Q: What are the two sequences?

A: The target is a DUF1659 domain-containing protein from Clostridia, possibly just one domain of it: MAVTESSKVSVLRLKFAVGETSGGDIKYKRKDIKNVKADATKEDVYAVGKALSDLLETKADVIAKVDEADLEKSM

The starting binder is an antibody Fv, numbered sequentially along each chain: VH: EVKLVESGGGLVKPGGSLKLSCAASGFTISSSIISWVRQTPEKRLEWVATIFPKGGLIYSLDSVKGRFTFFRDNARNTLYLQMSSLRSEDTAMYFCSRSRRGSPKSYWGQGTLVTVSS VL: DVLMTQTPLSLPVGLGDQASISCRSSQSVADWDGTNFLEWYLQKPGQSPKLLIYKASNRASGVPDRFSGSGSGTDFTLKISRVEAEDLGVYYCFQDLYQSSTFGGGTKLEIK

The predicted pose of the binder on its target:
């Protein structure tokens, strides 16, 4: 009864500073670019994120890759 | 109390270099968004750069890219602006600011004067 | 860069009068959610700029309610309902949406 990953998805996330919380932390808004291949390198995802930020001419604070998978039992 | 103090301004010839400091107290500069804004002798305000925290992104005027560099010294709670290849149009009062877009609060230093003159 | 055009350049007023300052941007300063990243600053002589309005219409901490901001997209207005002596100085609009942030050229509020 092994546990396997399925439904792997990856997202390129741009985070934009838009204020601060009551505790003084930076408050972020985000824009996600879906359908990034899960095996894309962090270098390639970052380069795409930077290029998109430059094309949008906006200030992105953070460029992130977010990976998600379901955990399933298998026979 | 949140406080910012700029220093390092002075008189320099065109082509020269100068290092400005933005010393912070009452908050941790390494986790903060810091901007540099300059005010020309004609009293026009010009945004120069925004530096995001932790090894984050840096945005600056095209006219200063390659000439102005920024780095943080967390031990001294200070952000530095290293200016090189200075031009007469860089003459201004330089302010550092702790401001986040969309925030109800904005903190500014009193400025440091940079004069670039032959 | 986004050009920010303020009018008028100089605004003489009497104390107690209303004042209205216009700021126009060459591109929309609204993000994808419609939030306008437009700020207003006041700089009094010998002082650093002080934030009055953020997100086009929200008063910054400690700013009296006689100051109000309005507008969206490319057209913005700062209104002062009853001008006081402490309101005199230079007002700047500022956009902080794009990678290059830009100030307007300033509007000097002065005694008529």
């Amino acid at each position: 009864m092994a546990v396997t990953e399925s439904s792997k998805v990856s997202v390129l996330r741009l985070k934009f500073a838009v204020g601060e919380t009551s505790g003084g932390d930076i408050k972020y808004k985000r824009k996600d670019i879906k359908n990034v291949k899960a095996d894309a390198t962090k270098e390639d995802v970052y380069a795409v994120g930077k290029a998109l930020s430059d094309l949008l001419e906006t200030k992105a604070d953070v460029i992130a890759k977010v990976d998600e998978a379901d955990l399933e039992k298998s026979m | 109390e949140v406080k910012l103090v700029e220093s390092g301004g002075g008189l320099v010839k065109p082509g020269g270099s100068l290092k400005l400091s933005c010393a912070a107290s009452g908050f941790t500069i390494s986790s903060s968004i810091i901007s540099w804004v300059r005010q020309t002798p004609e009293k026009r305000l010009e945004w120069v750069a925004t530096i995001f925290p932790k090894g984050g992104l840096i945005y600056s005027l095209d006219s200063v890219k390659g000439r102005f560099t920024f780095f943080r010294d967390n031990a001294r709670n200070t952000l530095y602006l290293q200016m090189s290849s200075l031009r007469s149009e860089d003459t201004a009062m330089y302010f550092c600011s702790r401001s986040r877009r969309g925030s109800p609060k904005s903190y500014w230093g009193q400025g440091t004067l940079v004069t670039v003159s032959s | 860069d986004v050009l920010m055009t303020q009018t008028p350049l100089s605004l003489p007023v009497g104390l107690g009068d209303q004042a209205s300052i216009s700021c126009r941007s060459s591109q929309s300063v609204a993000d994808w959610d419609g939030t306008n990243f437009l700020e207003w600053y006041l700089q009094k002589p010998g002082q650093s700029p002080k934030l009055l309005i953020y997100k086009a219409s929200n008063r910054a901490s400690g700013v009296p309610d006689r100051f109000s901001g309005s507008g969206s997209g490319t057209d913005f207005t700062l209104k002062i309902s009853r001008v006081e002596a402490e309101d005199l100085g230079v007002y700047y609009c500022f956009q902080d949406l794009y990678q290059s942030s830009t100030f307007g050229g300033g509007t000097k509020l002065e005694i008529k």

Q: Where is the site?

A: It spans the target's strand residues Phe16 to Glu20, Ile26 and Lys29, a helix running through Tyr46 to Asp54, and the loop and strand from Leu56 to Ile63. Every structure and binding outcome here is computed, not measured.

Q: What does heavy-chain Leu57Tyr + Tyr59Asn do in CDR-H2?

A: Predicted affinity is much lower. In the starting design, Leu57 rests against the target's Lys50, Ala60, Asp61 and Ile63, while Tyr59 lies on target Lys59 and hydrogen-bonds to the backbone of target Ala60. The variant cannot be placed reliably, though asparagine is probably too short to do the tyrosine's job.

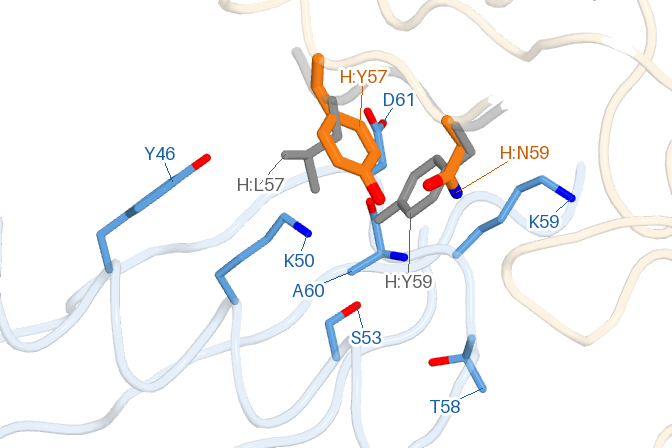
Heavy-chain Leu57Tyr + Tyr59Asn is laid onto the earlier pose near target Lys50, Lys59 and Ala60, with old side chains gray, new ones orange and target residues blue. These views use one predicted model apiece and draw its polar contacts as dashes; some don't hold up in repeat predictions, and the text doesn't count them.

Q: And heavy-chain Pro53Asn + Leu57Lys, in the same loop?

A: This is expected to hurt. Pro53 only grazes the target's Ile26, and the new arrangement is uncertain. Lysine may be unwelcome so near the target's Lys50 and Ile63.

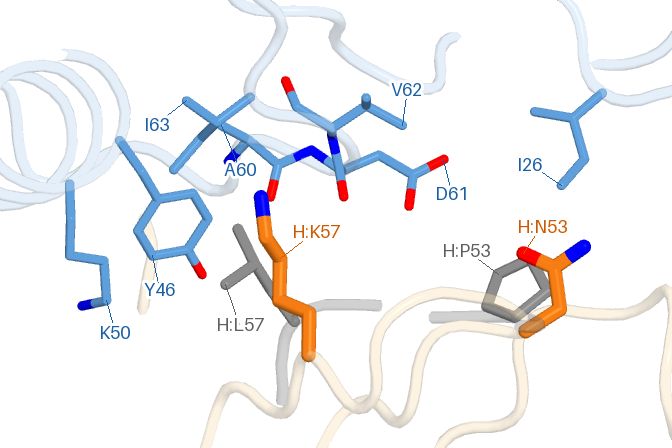
Heavy-chain Pro53Asn + Leu57Lys is overlaid on the earlier pose, with target Ile26, Lys50 and Ile63.

Q: What about heavy-chain Phe52Lys + Pro53Met?

A: Predicted affinity is lower. Phe52 lies against the target's Lys59 and Asp61. No dependable pose emerges, but a positive charge beside target Lys59 is a plausible cost.

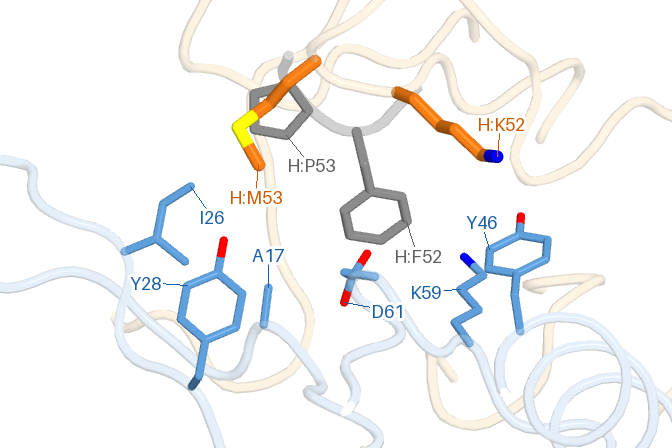
Heavy-chain Phe52Lys + Pro53Met is shown with target Ile26, Lys59 and Asp61.

Q: How does light-chain Lys55Val + Ser101Gly fare?

A: The pair is expected to hurt. Lys55 in CDR-L2 just brushes the target's Val18, and Ser101 in CDR-L3 hydrogen-bonds to target Lys59. Glycine has no hydroxyl for that bond, although the variant's contacts are uncertain.

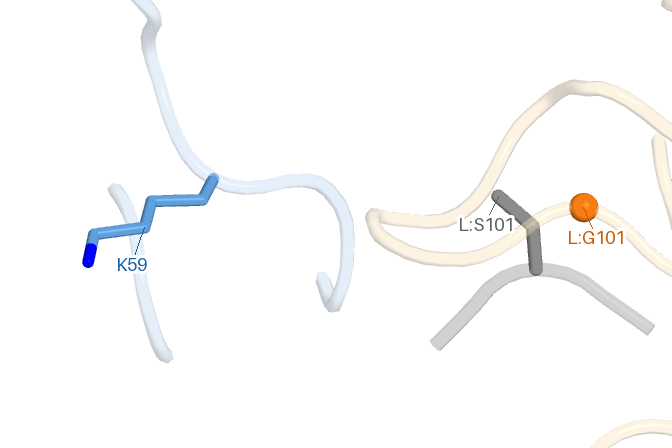
Light-chain Ser101Gly is shown beside target Lys59.

Q: What comes of heavy-chain Arg100Ile + light-chain Asp33Glu?

A: Predicted affinity is higher, making this the best design so far. In CDR-H3, Arg100 forms a salt bridge with the target's Glu20, bonds to its Gly24 backbone and touches its Ile26. Isoleucine instead lies against target Gly19 and Glu20. In CDR-L1, Glu33 keeps the aspartate's salt bridge to target Lys29. Compact packing may suit this strand better than a flexible charge, but either swap could supply the gain.

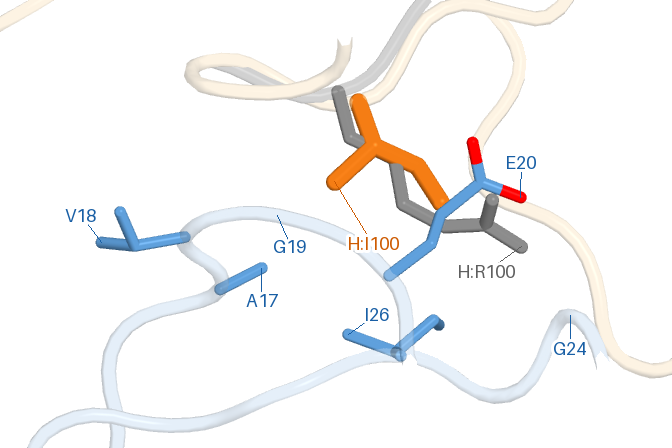
Heavy-chain Arg100Ile is shown with target Gly19, Glu20, Gly24 and Ile26.

Q: From there, what does light-chain Glu33Arg + Thr35Asp do?

A: It is expected to hurt. Arg33 touches the target's Val18 and Lys29, but like charge now replaces the salt bridge to that lysine. Asp35 also loses threonine's hydrogen bond to it. Repulsion may be part of the cost.

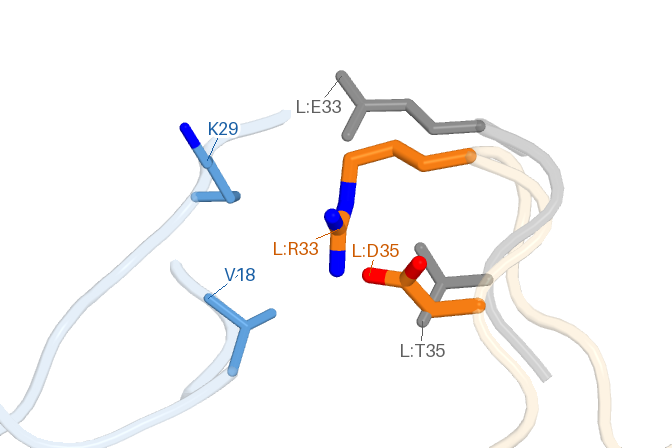
Light-chain Glu33Arg + Thr35Asp is shown with target Val18 and Lys29.

Q: And heavy-chain Phe52Met + Leu57Ile?

A: Predicted affinity is about the same, so neither swap is kept. Met52 covers the target's Lys59 and Asp61 as phenylalanine does, suggesting the ring is dispensable. Ile57 loses leucine's hold on target Lys50 and Ile63, with no evident net penalty.

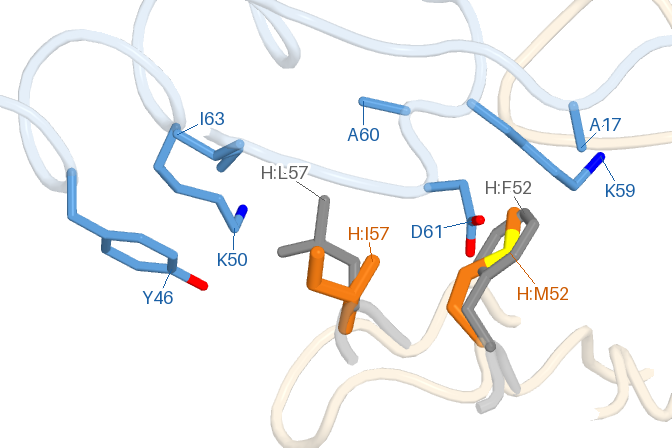
Heavy-chain Phe52Met + Leu57Ile is shown with target Lys50, Lys59, Asp61 and Ile63.

Q: What happens with light-chain Thr35Asn + Asp96Arg?

A: Predicted affinity drops. Thr35 bonds to the target's Lys29, and Asp96 in CDR-L3 forms a salt bridge with target Lys59. The new pose is unresolved, but arginine would presumably turn that attraction into repulsion.

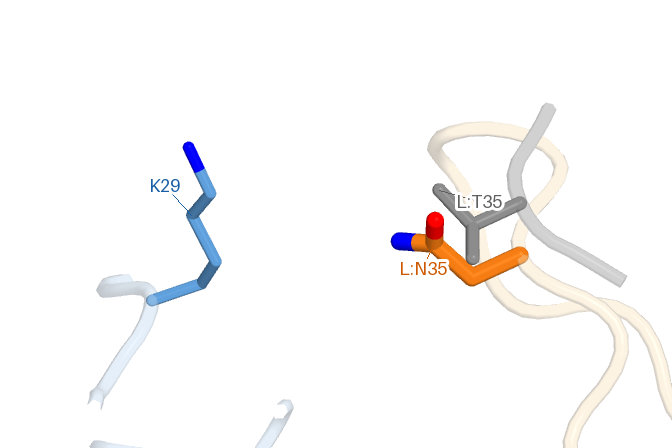
Light-chain Thr35Asn is shown beside target Lys29.

Q: How about heavy-chain Thr50Tyr + Arg98Tyr?

A: These swaps are expected to hurt. Tyr50 in CDR-H2 keeps threonine's contact with the target's Lys59 and adds a hydrogen bond. However, Tyr98 in CDR-H3 gives up arginine's salt bridge to target Glu20, which may outweigh that gain.

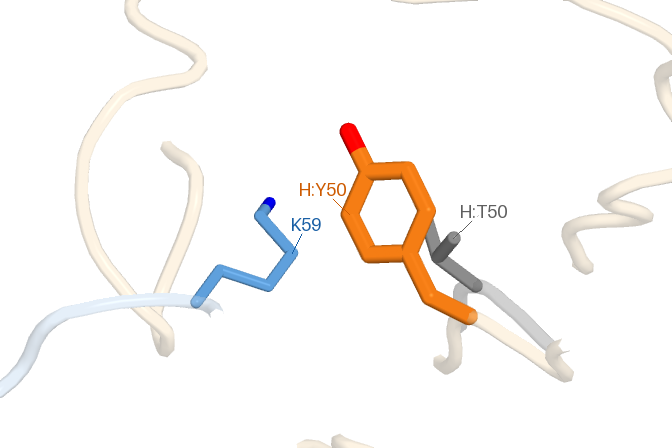
Heavy-chain Thr50Tyr is shown beside target Lys59.

Q: What of heavy-chain Ser103Tyr + light-chain Gln99Gly?

A: Predicted affinity falls sharply. Ser103 in CDR-H3 hydrogen-bonds to the target's Glu20, while Gln99 in CDR-L3 bonds to target Ser53, Asp54, Glu57 and Thr58. Glycine cannot make the side-chain bonds, and tyrosine may crowd the serine's place. Without a trustworthy pose, both explanations are tentative.

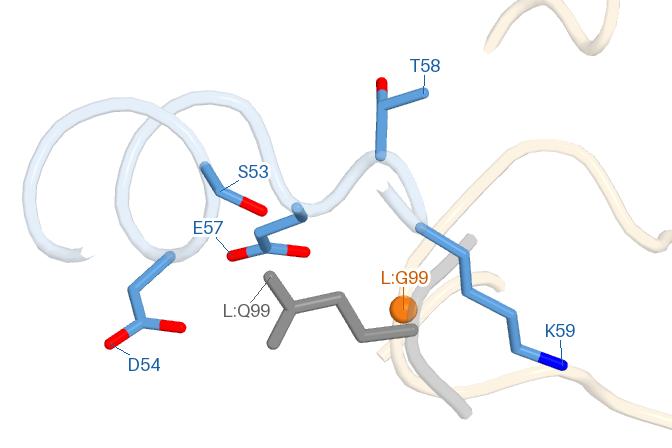
Light-chain Gln99Gly is shown with target Ser53, Asp54, Glu57 and Thr58.

Q: What does heavy-chain Phe52Leu + Tyr59Asp give?

A: A lower predicted affinity. Leu52 keeps the target's Asp61 but loses its Lys59. Asp59 makes no lasting contact, whereas tyrosine lies on target Lys59 and Ala60 and bonds to target Ser53 and Ala60. As with asparagine earlier, a short side chain seems unable to reach.

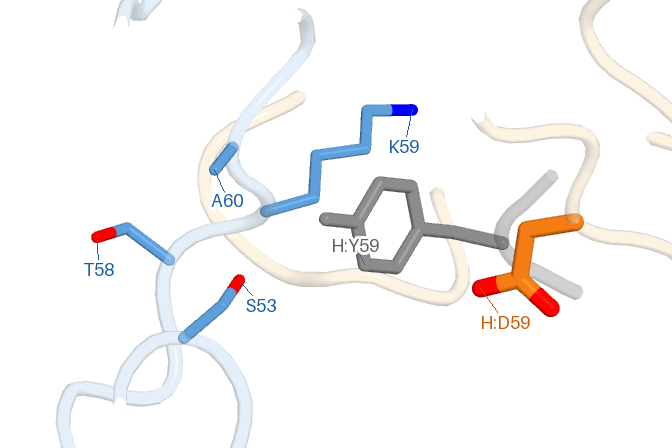
Heavy-chain Tyr59Asp is shown with target Ser53, Lys59 and Ala60.

Q: And light-chain Asp31Leu + Glu33Gln, in CDR-L1?

A: Predicted affinity is essentially unchanged, and the pair is not kept. Both salt bridges to the target's Lys29 vanish. New contacts may compensate, including heavy-chain Arg101 with target Asp61 and light-chain Lys55 with target Val18. Neutral residues appear tolerable here.

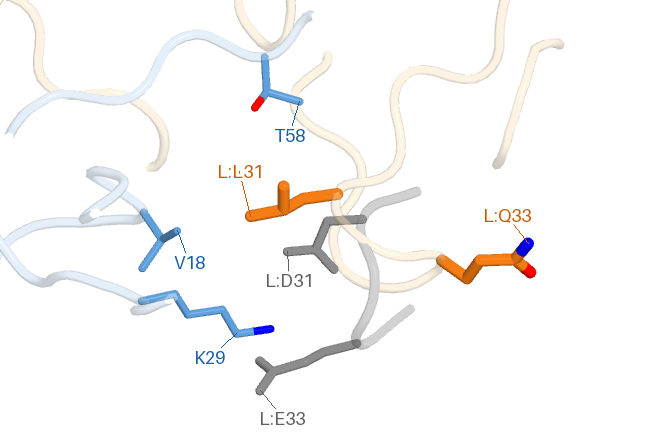
Light-chain Asp31Leu + Glu33Gln is shown with target Val18, Lys29 and Thr58.

Q: How does light-chain Tyr98His + Gln99Arg turn out?

A: It is expected to help, and becomes the best design so far. His98 trades tyrosine's contact with the target's Glu57 for a backbone bond to target Lys59. Arg99 drops some of glutamine's hydrogen bonds but keeps those to the backbones of target Ser53 and Glu57, and stretches along target Asp54, Leu56, Glu57 and Thr58. A long, positive side chain plausibly suits this acidic patch, though the swaps are not separated.

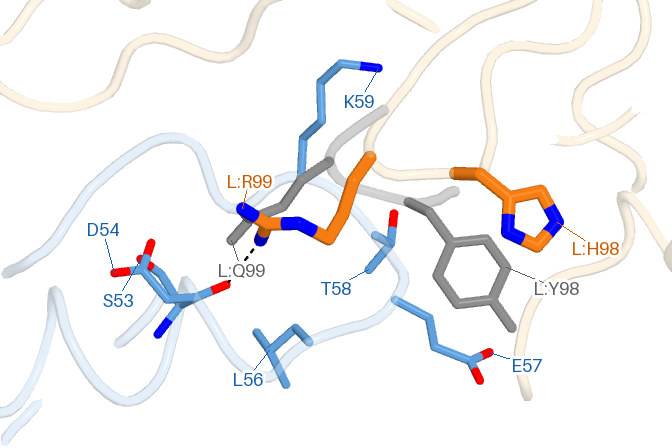
Light-chain Tyr98His + Gln99Arg is shown with target Asp54, Leu56, Glu57 and Thr58.

Q: What about heavy-chain Leu57Met + light-chain Asp31Gln?

A: Predicted affinity rises, and both swaps join the best design so far. Met57 keeps leucine's contacts with the target's Lys50 and Ile63. Gln31 gives up the salt bridge to target Lys29, while neighboring light-chain Trp32 gains target Val18 and loses target Lys31. Flexible methionine may fit more comfortably, but the contacts do not clearly explain the gain.

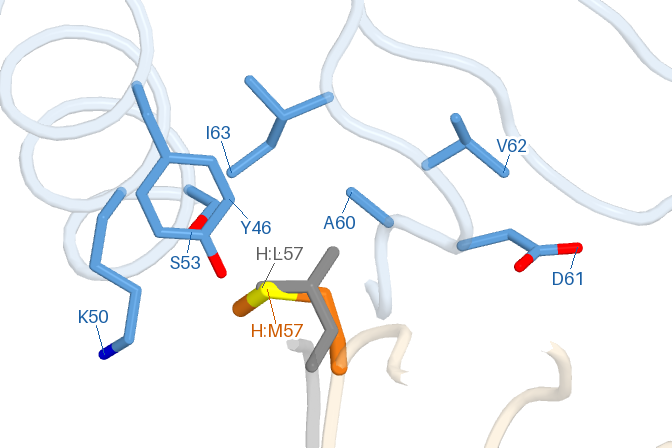
Heavy-chain Leu57Met is shown with target Lys50, Ala60 and Ile63.

Q: And heavy-chain Phe52Val + light-chain Trp32His?

A: Predicted affinity holds about level, so the pair is set aside. Val52 retains only the target's Asp61. Trp32 spans target Phe16, Val18, Lys29 and Thr58, whereas histidine merely skims that lysine. Added contacts from heavy-chain Ile33 and Met57 may offset these losses.

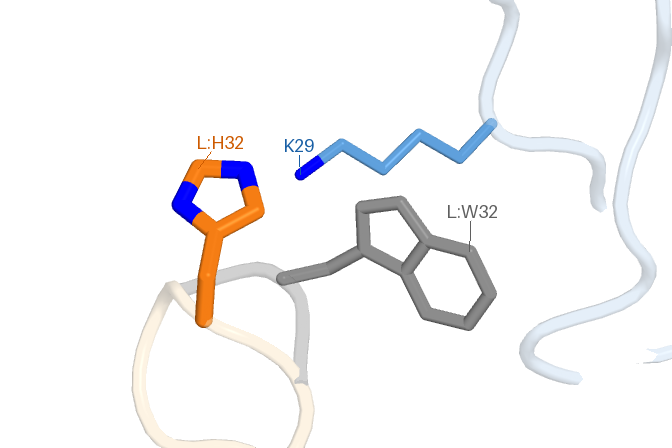
Light-chain Trp32His is shown near target Lys29, with the old binder laid onto the new pose.

Q: What does heavy-chain Thr50Asn + light-chain Phe37Trp do?

A: It is expected to make little difference, and is not carried forward. Trp37 in CDR-L1 rests on the target's Val18 just as phenylalanine does. Asn50 loses target Lys59, as do heavy-chain Trp47 and Phe52, while new contacts with target Ala17 and Ile26 perhaps restore the balance.

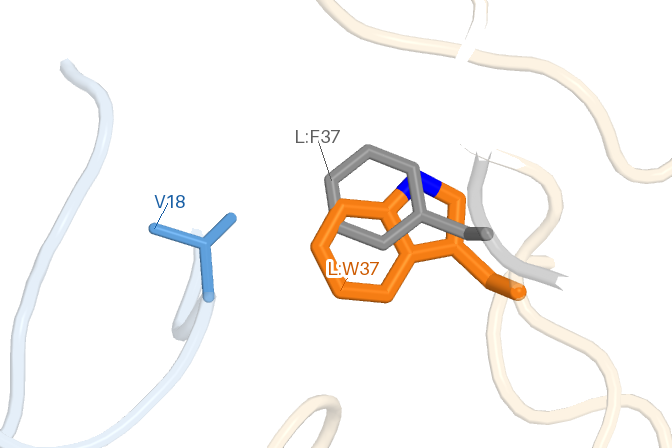
Light-chain Phe37Trp is shown beside target Val18.

Q: How does heavy-chain Pro53Leu + light-chain His98Tyr fare?

A: The pair is expected to help, giving a new best design so far. The restored Tyr98 lies on the target's Glu57 and keeps the backbone bond to target Lys59. Neither proline nor leucine at position 53 touches the target steadily, but heavy-chain Gly55 gains a backbone bond to target Tyr46, perhaps because the loop relaxes. Heavy-chain Ile100 now rests on target Ile26, having left Gly19 and Glu20. The reversion suggests that Arg99 drove the earlier CDR-L3 gain.

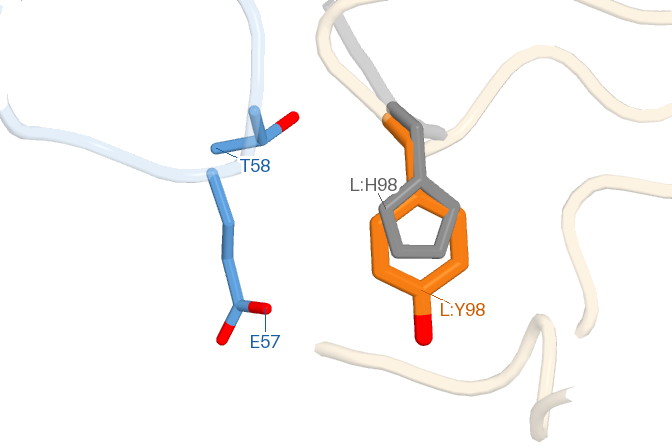
Light-chain His98Tyr is shown with target Glu57 and Thr58.

Q: What about heavy-chain Met57Val + Ser103Tyr?

A: Predicted affinity is far lower. Short Val57 loses methionine's contacts with the target's Lys50 and Ile63, and heavy-chain Trp47, Thr50 and Phe52 all leave target Lys59. Tyr103 keeps serine's bond to target Glu20, yet both rounds containing it fare very poorly, so its bulk may displace the binder.

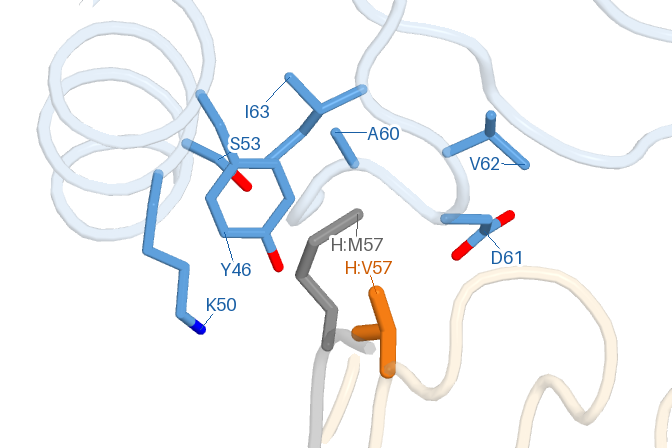
Heavy-chain Met57Val is shown with target Lys50, Ala60, Asp61 and Ile63.

Q: Which design comes out best overall?

A: The one combining heavy-chain Pro53Leu + Leu57Met + Arg100Ile with light-chain Asp31Gln + Asp33Glu + Gln99Arg. Its predicted affinity is much higher than the starting design's, and its interface is modelled with confidence.

Its sequence is: VH: EVKLVESGGGLVKPGGSLKLSCAASGFTISSSIISWVRQTPEKRLEWVATIFLKGGMIYSLDSVKGRFTFFRDNARNTLYLQMSSLRSEDTAMYFCSRSIRGSPKSYWGQGTLVTVSS VL: DVLMTQTPLSLPVGLGDQASISCRSSQSVAQWEGTNFLEWYLQKPGQSPKLLIYKASNRASGVPDRFSGSGSGTDFTLKISRVEAEDLGVYYCFQDLYRSSTFGGGTKLEIK

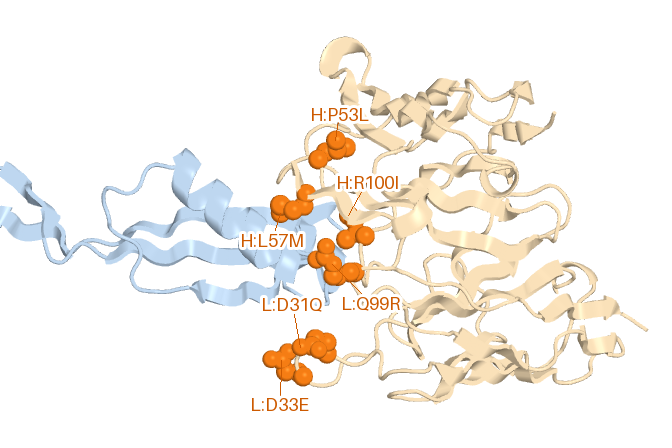
The whole final complex shows the target in pale blue and the binder in pale orange, with side chains that differ from the start as orange spheres.

Q: So what does this target want from a binder?

A: The predictions favor surrounding the target's Lys59 with acidic light-chain Asp96, the hydroxyl of light-chain Ser101, and heavy-chain Tyr59 and an uncharged residue at heavy-chain 52. They favor light-chain Tyr98 and Arg99 along the target's Asp54 to Thr58, and methionine or leucine at heavy-chain 57 reaching target Lys50 and Ile63. At the target's Glu20 they favor heavy-chain Arg98 and small Ser103, with hydrophobic Ile100 nearby and Arg101 bonding to the target's backbone. The CDR-L1 acids and Trp32 look more negotiable.

Since every swap comes paired, the cautions are inferences: avoid positive charges facing the target's Lys29, Lys50 or Lys59, short side chains at heavy-chain 59 or light-chain 99, valine or tyrosine at heavy-chain 57, and bulk at heavy-chain 103.